Target, the PWI domain of human RNA-binding protein 25: PELFAYPLDWSIVDSILMERRIRPWINKKIIEYIGEEEATLVDFVCSKVMAHSSPQSILDDVAMVLDEEAEVFIVKMWRLLIYETEAKKIGLVK

Starting binder, a nanobody (VHH): DVQLVESGGGLVQPGGSLRLSCVASGFSISNYGMGWVRQAPGKGLEWVSEIFLGGGTLYADSVKGRFAISRDNAKNTLYLQMNRLKPEDTAVYYCARGEVEDGGFGYAGQGTQVTVSS

Modelled complex:
């Protein structure tokens, strides 16, 4: 909840970051929650992130599929986004 | 081997202050988000505060304005300054490291007991 208000630097969230770091993580977590790959859900979540959707909006949509697991998933995803964008800014990652 | 050692807890009167320390080894805290969680008697874990890689901070509503998280990268140490303590702050406080591959926190220490009682 407080995490969702934390300012994310959207200018750092580009297709390279998404494909290299975020999408693989999303895919892994969806497999953990559903027990199988679900490319349509992965694509949906990734597109919402690239569209700068609010984390609450994504949570609400994902909850229809992941139910009670959705909040944990989106909270972790948002923390990852914050980490990756800040690490890129300081040169810790490429 | 990742290790987090919390200290600085104790018994304190309501309205008092404590500063918790968390000495990290096996990794550099400058490369991770870090945080504090707590567990009151008979309760589950409660997230308290988090400091991100870039230095931004977040606090639970219950502690906002009273607690301050900070770190000293040279000493590889995370701190939690707790002011205006209330009996409801009584808990074991754990230092936590952001787990990049999981997106959550790992808890590695034994915790430090904070008891606020008159």
């Amino acid at each position: 909840p407080e995490l969702f208000a934390y300012p994310l630097d959207w200018s750092i969230v580009d297709s390279i970051l998404m494909e290299r770091r975020i999408r693989p993580w999303i895919n892994k977590k969806i497999i953990e929650y559903i027990g199988e790959e679900e490319a349509t859900l992965v694509d949906f979540v990734c597109s919402k992130v690239m569209a700068h959707s609010s984390p609450q909006s994504i949570l609400d949509d994902v909850a229809m599929v992941l139910d009670e697991e959705a909040e944990v998933f989106i909270v972790k995803m948002w923390r990852l986004l914050i980490y990756e964008t800040e690490a890129k800014k300081i040169g810790l990652v490429k | 081997d990742v290790q987090l050692v919390e200290s600085g807890g104790g018994l304190v009167q309501p309205g008092g202050s404590l500063r918790l320390s968390c000495v990290a080894s096996g990794f550099s805290i400058s490369n991770y988000g870090m945080g504090w969680v707590r567990q009151a008697p008979g309760k589950g874990l409660e997230w308290v505060s988090e400091i991100f890689l870039g230095g931004g901070t977040l606090y639970a509503d219950s502690v906002k304005g009273r607690f301050a998280i900070s770190r000293d990268n040279a000493k590889n140490t995370l701190y939690l300054q707790m002011n205006r303590l209330k009996p409801e702050d009584t808990a074991v406080y754990y230092c936590a490291r952001g787990e990049v591959e999981d997106g959550g926190f790992g808890y590695a220490g034994q915790g430090t007991q904070v008891t606020v009682s008159s």

Residues are numbered sequentially along each chain, not by an antibody scheme. The site is mostly helical. On the target, Arg79 and Tyr83 each meet several binder residues, while Leu3, Tyr6, Ile82, Ala87, Ile90 and Leu92 offer surface for nonpolar packing. The target's charges include acidic Glu2 and Glu86, which face the binder's second loop and the stretch after it, and basic Lys29 and Lys76, which face its third loop.

All structures and outcomes here are computed rather than measured, with each effect on binding judged from a prediction model's score for the interface. Each trial mutates the running best, initially the starting design, and is compared with it.

## Trial 1: V100T

Val100, in the binder's third loop, rests against the target's Tyr83. V100T swaps one of its methyl groups for a hydroxyl. The result is about level by the score, so the mutation is not kept. Thr100 preserves the packing and adds a backbone-mediated hydrogen bond with the target's Arg21, which also pairs with the binder's Glu101. Extra polar contacts do not automatically improve predicted binding.

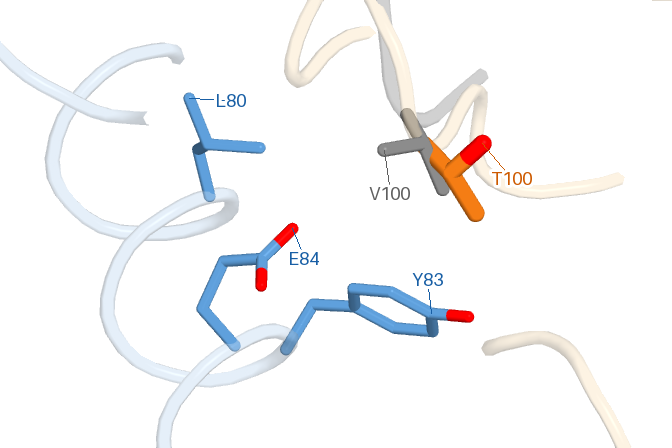
V100T, with the old side chain in gray, the new one in orange, and the target's Leu80, Tyr83 and Glu84 in blue. The close-ups each come from a single predicted structure, whose polar contacts are dashed; the text goes by what most predictions agree on, which may be fewer bonds.

## Trial 2: G33F

G33F places an aromatic ring in the binder's first loop, where Gly33 only grazes the target's Tyr83. By the score this design is superior, and it becomes the running best. Phe33 lies against both Arg79 and Tyr83 of the target, and the binder's Tyr59 gains a backbone hydrogen bond with the target's Glu2. The ring probably fills space that glycine left empty, and both arginine and tyrosine offer flat surfaces that suit it.

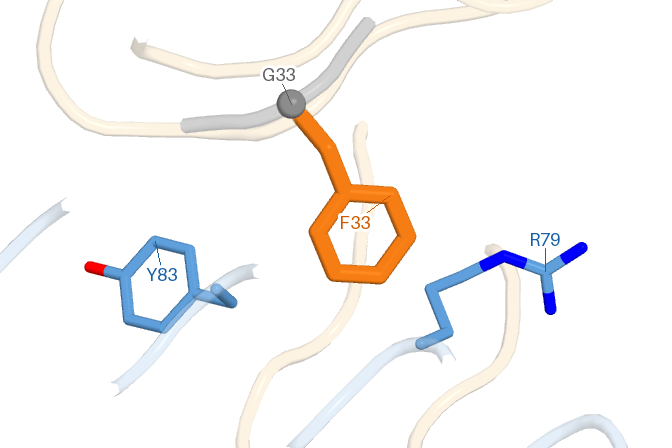
G33F beside the target's Arg79 and Tyr83.

## Trial 3: G54T

In the binder's second loop, Gly54 makes a backbone hydrogen bond to the target's Glu86. G54T adds a short, branched side chain with a hydroxyl. The mutant proves superior by the score, and Thr54 joins Phe33 in the running best. The backbone bond survives, while the threonine packs against Glu86 and forms a further hydrogen bond with it. The likely benefit is fuller contact with a residue that the loop already holds.

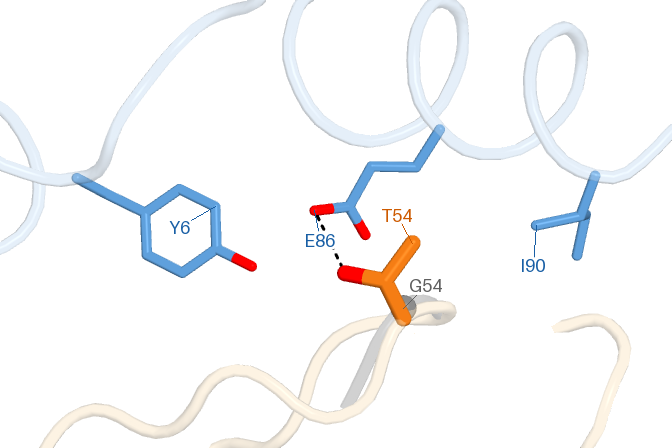
G54T with the target's Tyr6, Glu86 and Ile90.

## Trial 4: N31I and L53W

The binder's Asn31 touches the target's Leu92 and has a backbone hydrogen bond with Tyr83. The binder's Leu53 nestles among the target's Tyr83, Glu86, Ala87 and Ile90, with a backbone bond to Glu86. N31I makes the first position nonpolar, and L53W enlarges the second.

The pair is far inferior by the score and is dropped. The binder can no longer be placed reliably, so there are no new contacts to interpret. Tryptophan may be too large for the leucine's niche, but neither mutation is tested alone.

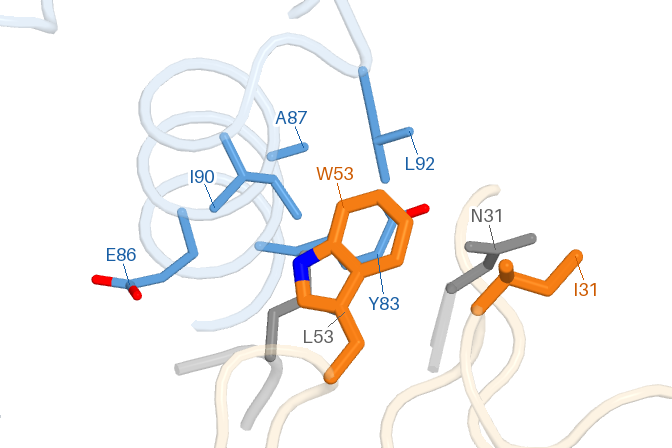
L53W and N31I with the target's Tyr83, Glu86, Ala87, Ile90 and Leu92.

## Trial 5: F52Y

F52Y adds a hydroxyl to the binder's Phe52, whose ring sits against the target's Tyr6 and Ile82. This variant comes out inferior by the score, and phenylalanine stays. Tyr52 touches the same residues, and some polar contacts shift in the binder's third loop, so the contacts give no clear explanation. One possibility is that the hydroxyl sheds water without finding a partner.

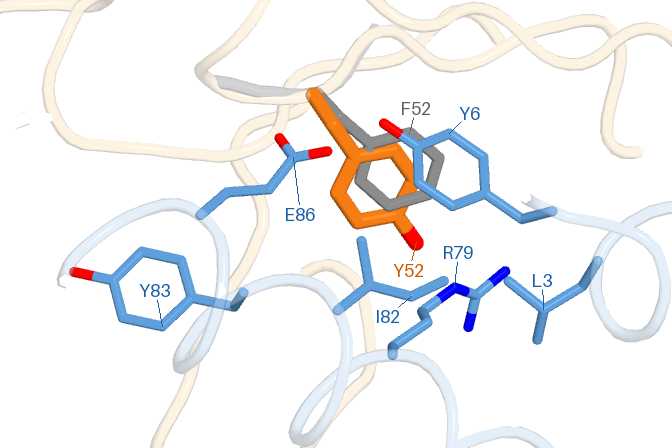
F52Y among the target's Leu3, Tyr6, Arg79, Ile82, Tyr83 and Glu86.

## Trial 6: G103W

Gly103, in the binder's third loop, hydrogen bonds through its backbone to the target's Arg79. G103W replaces the smallest residue with the largest. The score marks it as inferior, leaving the running best unchanged.

Trp103 keeps the bond and reaches the target's Trp25, Lys76, Arg79, Leu80 and Tyr83. Contacts elsewhere rearrange, however: among other gains and losses, the binder's Phe52 and Leu53 part from the target's Ile82 and Ile90, respectively. Making room for the ring may shift the whole binder, or the loop may need glycine's flexibility.

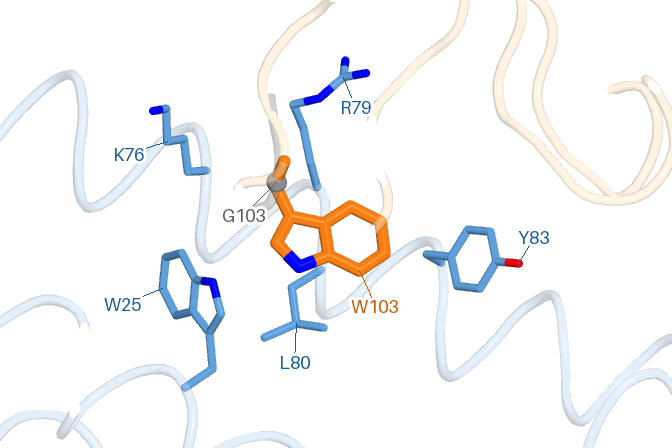
G103W with the target's Trp25, Lys76, Arg79, Leu80 and Tyr83.

## Trial 7: E50K

The binder's Glu50, just before the second loop, forms a salt bridge with the target's Arg79. E50K reverses its charge. The design is inferior by the score, so Glu50 is retained. Lys50 finds a new partner in the target's Glu2, but sits close to the positive Arg79, and the binder's Tyr59 and Lys64 lose their own bonds to Glu2. Replacing attraction with repulsion at Arg79 is the likely cost.

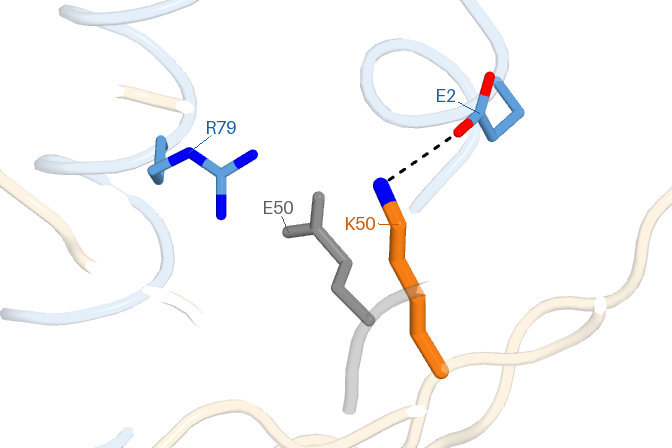
E50K with the target's Glu2 and Arg79.

## Trial 8: Y59K

Y59K introduces a positive charge at the binder's Tyr59, which has a backbone hydrogen bond to the target's acidic Glu2. The score is essentially unchanged, and the tyrosine stays. Lys59 only brushes Glu2, with neither the backbone bond nor a salt bridge. An opposite charge nearby seems to offer little unless the two groups actually pair.

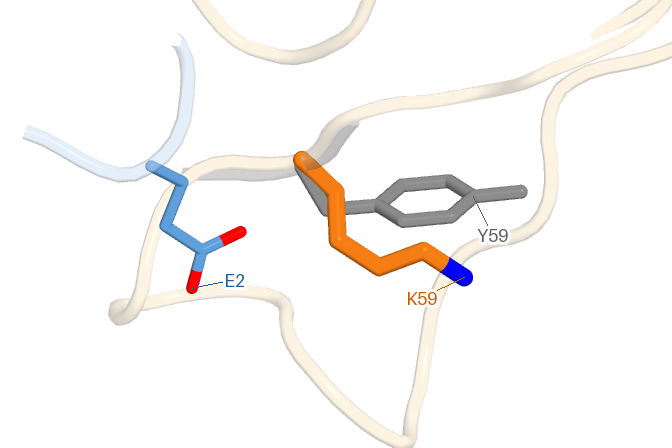
Y59K near the target's Glu2.

## Trial 9: F105T

In the running best, Phe105 of the binder's third loop makes only light contact with the target's Arg79. F105T trades its ring for a small polar side chain. By the score the trade is inferior, and it is not carried forward. Thr105 has no consistent contact with the target, and the binder's Leu58, Tyr59 and Lys64 all lose contacts with the target's Glu2. These distant changes suggest that the ring helps support the loop or orient the binder.

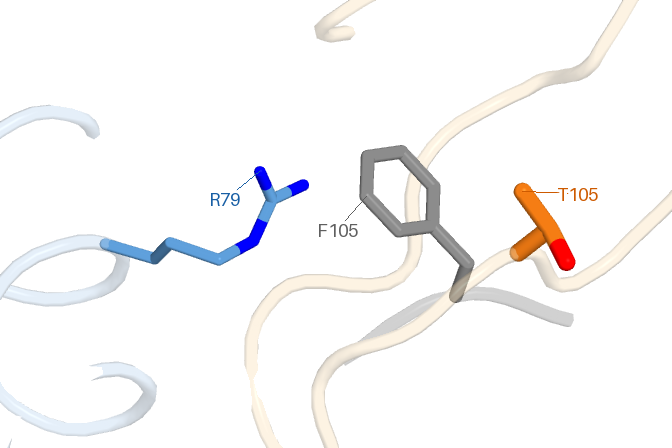
F105T near the target's Arg79.

## Trial 10: N31V

N31V puts a branched nonpolar residue in place of the binder's Asn31, which touches the target's Leu92 and has a backbone bond with Tyr83. The two designs are about even by the score, so Asn31 remains. Val31 reproduces both contacts, implying that the amide is dispensable. Since valine resembles isoleucine, this also points toward L53W as the problem in trial 4, without proving it.

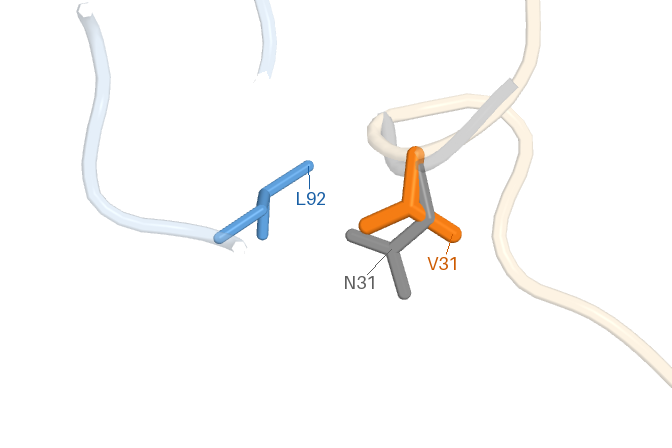
N31V beside the target's Leu92.

## Trial 11: D102V

The binder's Asp102 forms salt bridges with the target's Lys29 and Lys76, leans on Lys76, and has a backbone hydrogen bond with Trp25. D102V removes its charge. The score hardly moves, and the running best stands.

Val102 makes only glancing contact with the lysines, but its neighbors find new partners. The binder's Val100 gains a backbone bond with the target's Trp25, and the binder's Glu101 pairs with the target's Lys28. These may compensate, or the original salt bridges may be worth little in competition with water.

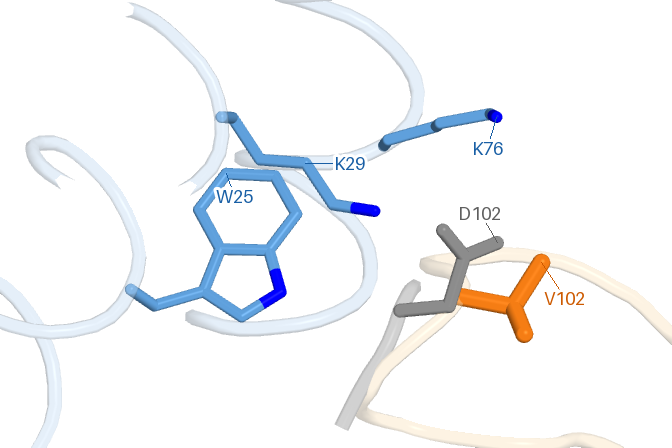
D102V with the target's Trp25, Lys29 and Lys76.

## Trial 12: G103P

G103P constrains the backbone at the binder's Gly103, where it hydrogen bonds to the target's Arg79. The outcome is inferior by the score, and glycine is kept. Pro103 touches the target's Trp25, Lys76 and Leu80, but Arg79 loses both that bond and its packing with the binder's Phe33. Tryptophan and proline each add contacts here and each fare worse, which suggests that the position needs glycine's small size or backbone freedom.

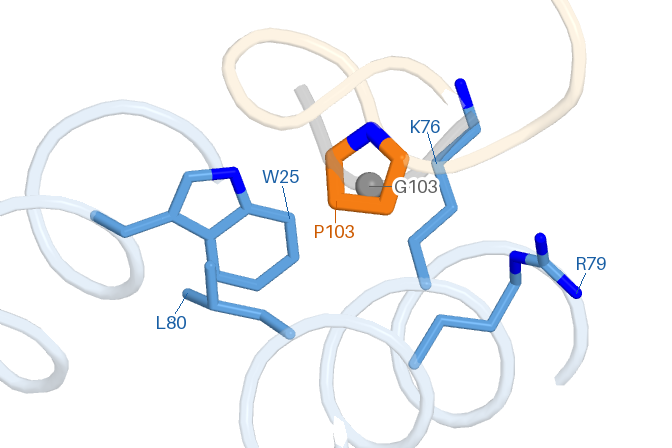
G103P with the target's Trp25, Lys76, Arg79 and Leu80.

## Trial 13: D102K

D102K puts a positive charge where the binder's Asp102 pairs with the target's Lys29 and Lys76. The mutant roughly ties with the running best by the score and is not adopted. Lys102 scarcely meets either lysine, while the binder's Glu101 gains a salt bridge with the target's Lys28 and a backbone bond with Lys29. As with valine, the loop appears to adapt. Charge reversal is thus tolerated here, unlike at position 50.

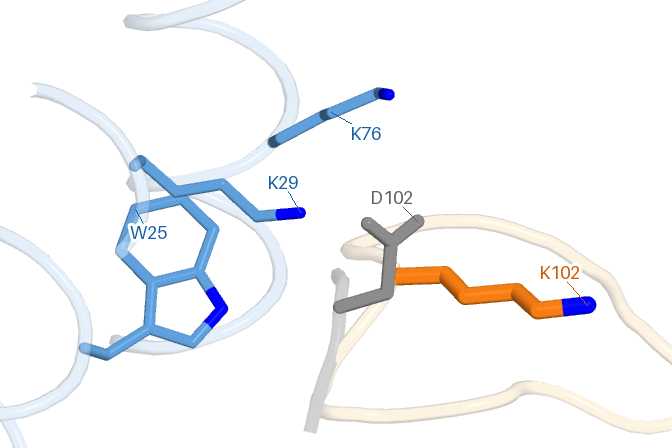
D102K with the target's Trp25, Lys29 and Lys76.

## Trial 14: Y32W

Tyr32, in the binder's first loop, just skims the target's Tyr83. Y32W gives it a larger ring system. This design rates as inferior by the score and is set aside. Trp32 makes no more contact with Tyr83 than tyrosine did, so direct contacts do not explain the result. The added bulk might disturb how the binder's own loops fit together.

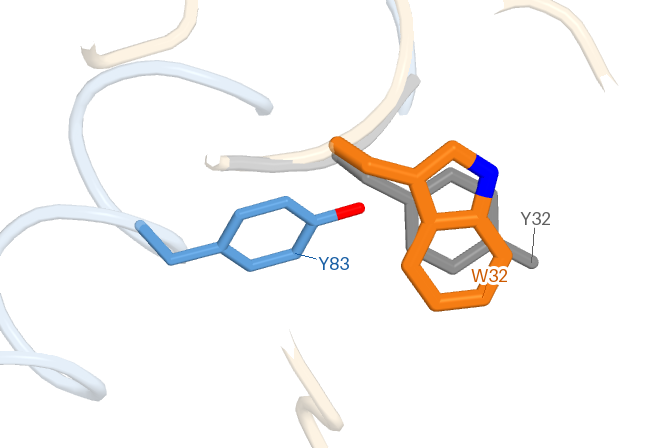
Y32W near the target's Tyr83.

## Trial 15: T54K and V100T

The binder's Thr54 packs against the target's Glu86 and bonds to it through both backbone and side chain, while the binder's Val100 rests on the target's Tyr83. T54K and V100T are made together. The combination is superior by the score, and both mutations enter the running best.

Lys54 gives up the hydroxyl's bond but keeps the backbone bond and packing with Glu86, and now reaches the target's Ile90. It forms no salt bridge with Glu86 and lies near the target's positive Lys89, so its long carbon chain may matter more than its charge. Thr100 stays on Tyr83 and again adds a backbone bond with the target's Arg21. V100T alone made little difference, which hints at a role for Lys54, but that was in an earlier design, so the credit belongs to the pair.

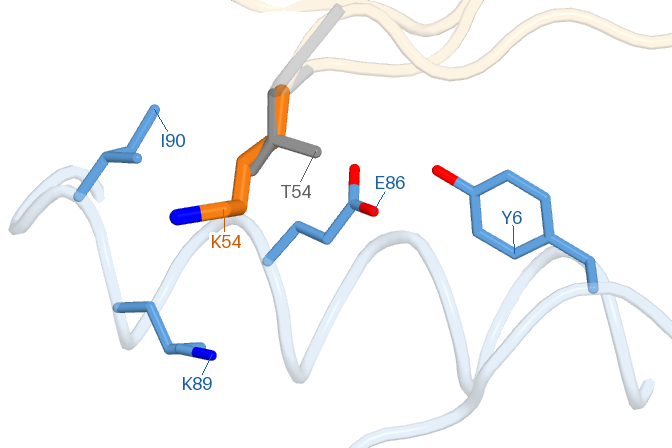
T54K with the target's Tyr6, Glu86, Lys89 and Ile90.

## Trial 16: F33N and K54L

F33N puts a small amide in place of the binder's ring that lies against the target's Arg79 and Tyr83. K54L removes the charge from the binder side chain that touches the target's Glu86 and Ile90. Together they are inferior by the score, and neither is kept.

Asn33 hardly reaches Arg79 or Tyr83. Leu54 retains the backbone bond and packing with Glu86, but both it and the binder's Leu53 lose Ile90. Lost packing probably outweighs any relief of repulsion from the target's Lys89, though the share of each mutation is unknown.

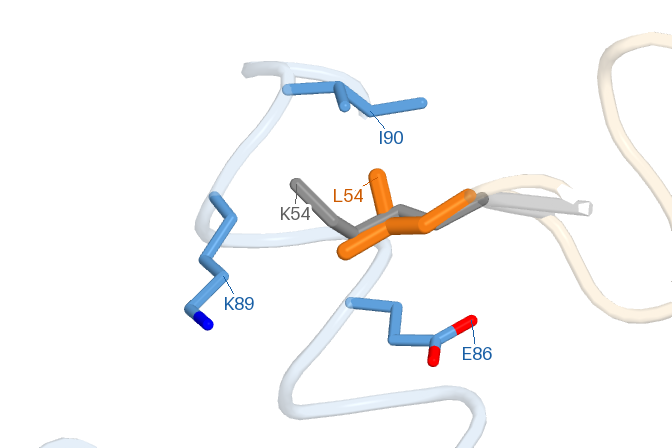
K54L with the target's Glu86, Lys89 and Ile90.

## Trial 17: N31M and F105W

N31M lengthens the binder's Asn31, which contacts the target's Tyr83 and Leu92. F105W enlarges the binder's Phe105, now settled against the target's Arg79. By the score there is little to choose between this design and the running best, which stays. Met31 and Trp105 make the same contacts as their predecessors, although the binder's Gly103 loses its bond to Arg79. Both substitutions seem tolerated, unless opposing effects cancel.

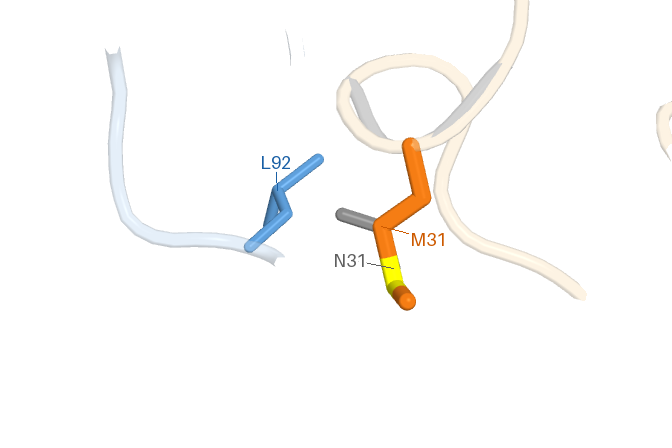
N31M beside the target's Leu92.

## Trial 18: E50W and E101T

The binder's Glu50 lies against the target's Arg79 in a salt bridge, and the binder's Glu101 pairs with the target's Arg21. E50W and E101T remove both charges and add bulk at position 50. The design is inferior by the score by a wide margin and is discarded. The prediction yields no dependable arrangement of the complex. Given the E50K result, disruption around Arg79 is a plausible cause, but E101T may contribute too.

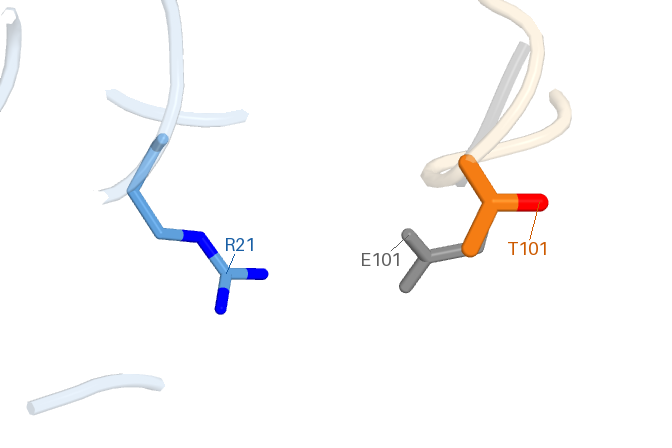
E101T near the target's Arg21.

## The overall best design

The overall best comes from trial 15 and differs from the start by G33F, G54K and V100T. It is far superior to the starting design by the score, and its interface is predicted with moderate confidence.

Final sequence: DVQLVESGGGLVQPGGSLRLSCVASGFSISNYFMGWVRQAPGKGLEWVSEIFLKGGTLYADSVKGRFAISRDNAKNTLYLQMNRLKPEDTAVYYCARGETEDGGFGYAGQGTQVTVSS

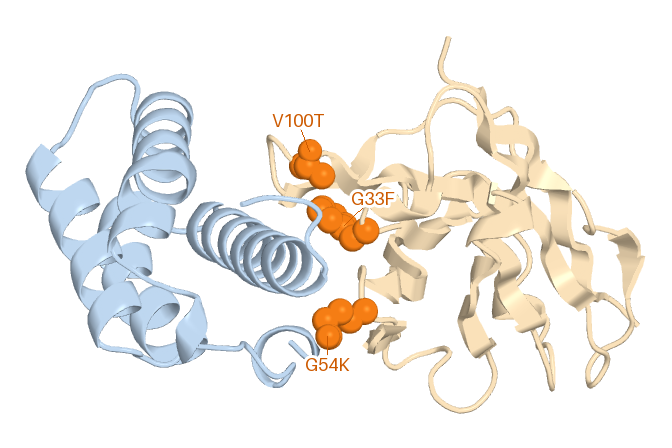
The whole final complex, with the target in pale blue, the binder in pale orange, and the side chains that differ from the start as orange spheres.

## What this target wants from a binder

The predictions favor a binder that closely surrounds the target's Arg79 and Tyr83. On the binder, that means a phenylalanine at 33 to cover both, an acidic residue at 50 to pair with the arginine, and an aromatic ring at 105. Glycine is preferred at 103.

Around the target's Glu86 and Ile90, they favor backbone hydrogen bonds from binder positions 53 and 54, with leucine at 53 and a side chain at 54 that adds packing. Threonine serves there, as does lysine in combination with Thr100. The binder's Phe52 and Leu58 cover the target's Leu3 and Tyr6, although Leu58 is never varied.

Binder positions 31, 59 and 102 accept quite different side chains with little change in predicted binding, even where salt bridges are lost. The predictions argue against a positive charge at 50, an added hydroxyl at 52, a small polar residue at 105, proline at 103, and tryptophan at 32 or 103. Tryptophan at 50 or 53 and asparagine at 33 also look risky, though each is seen only alongside another mutation.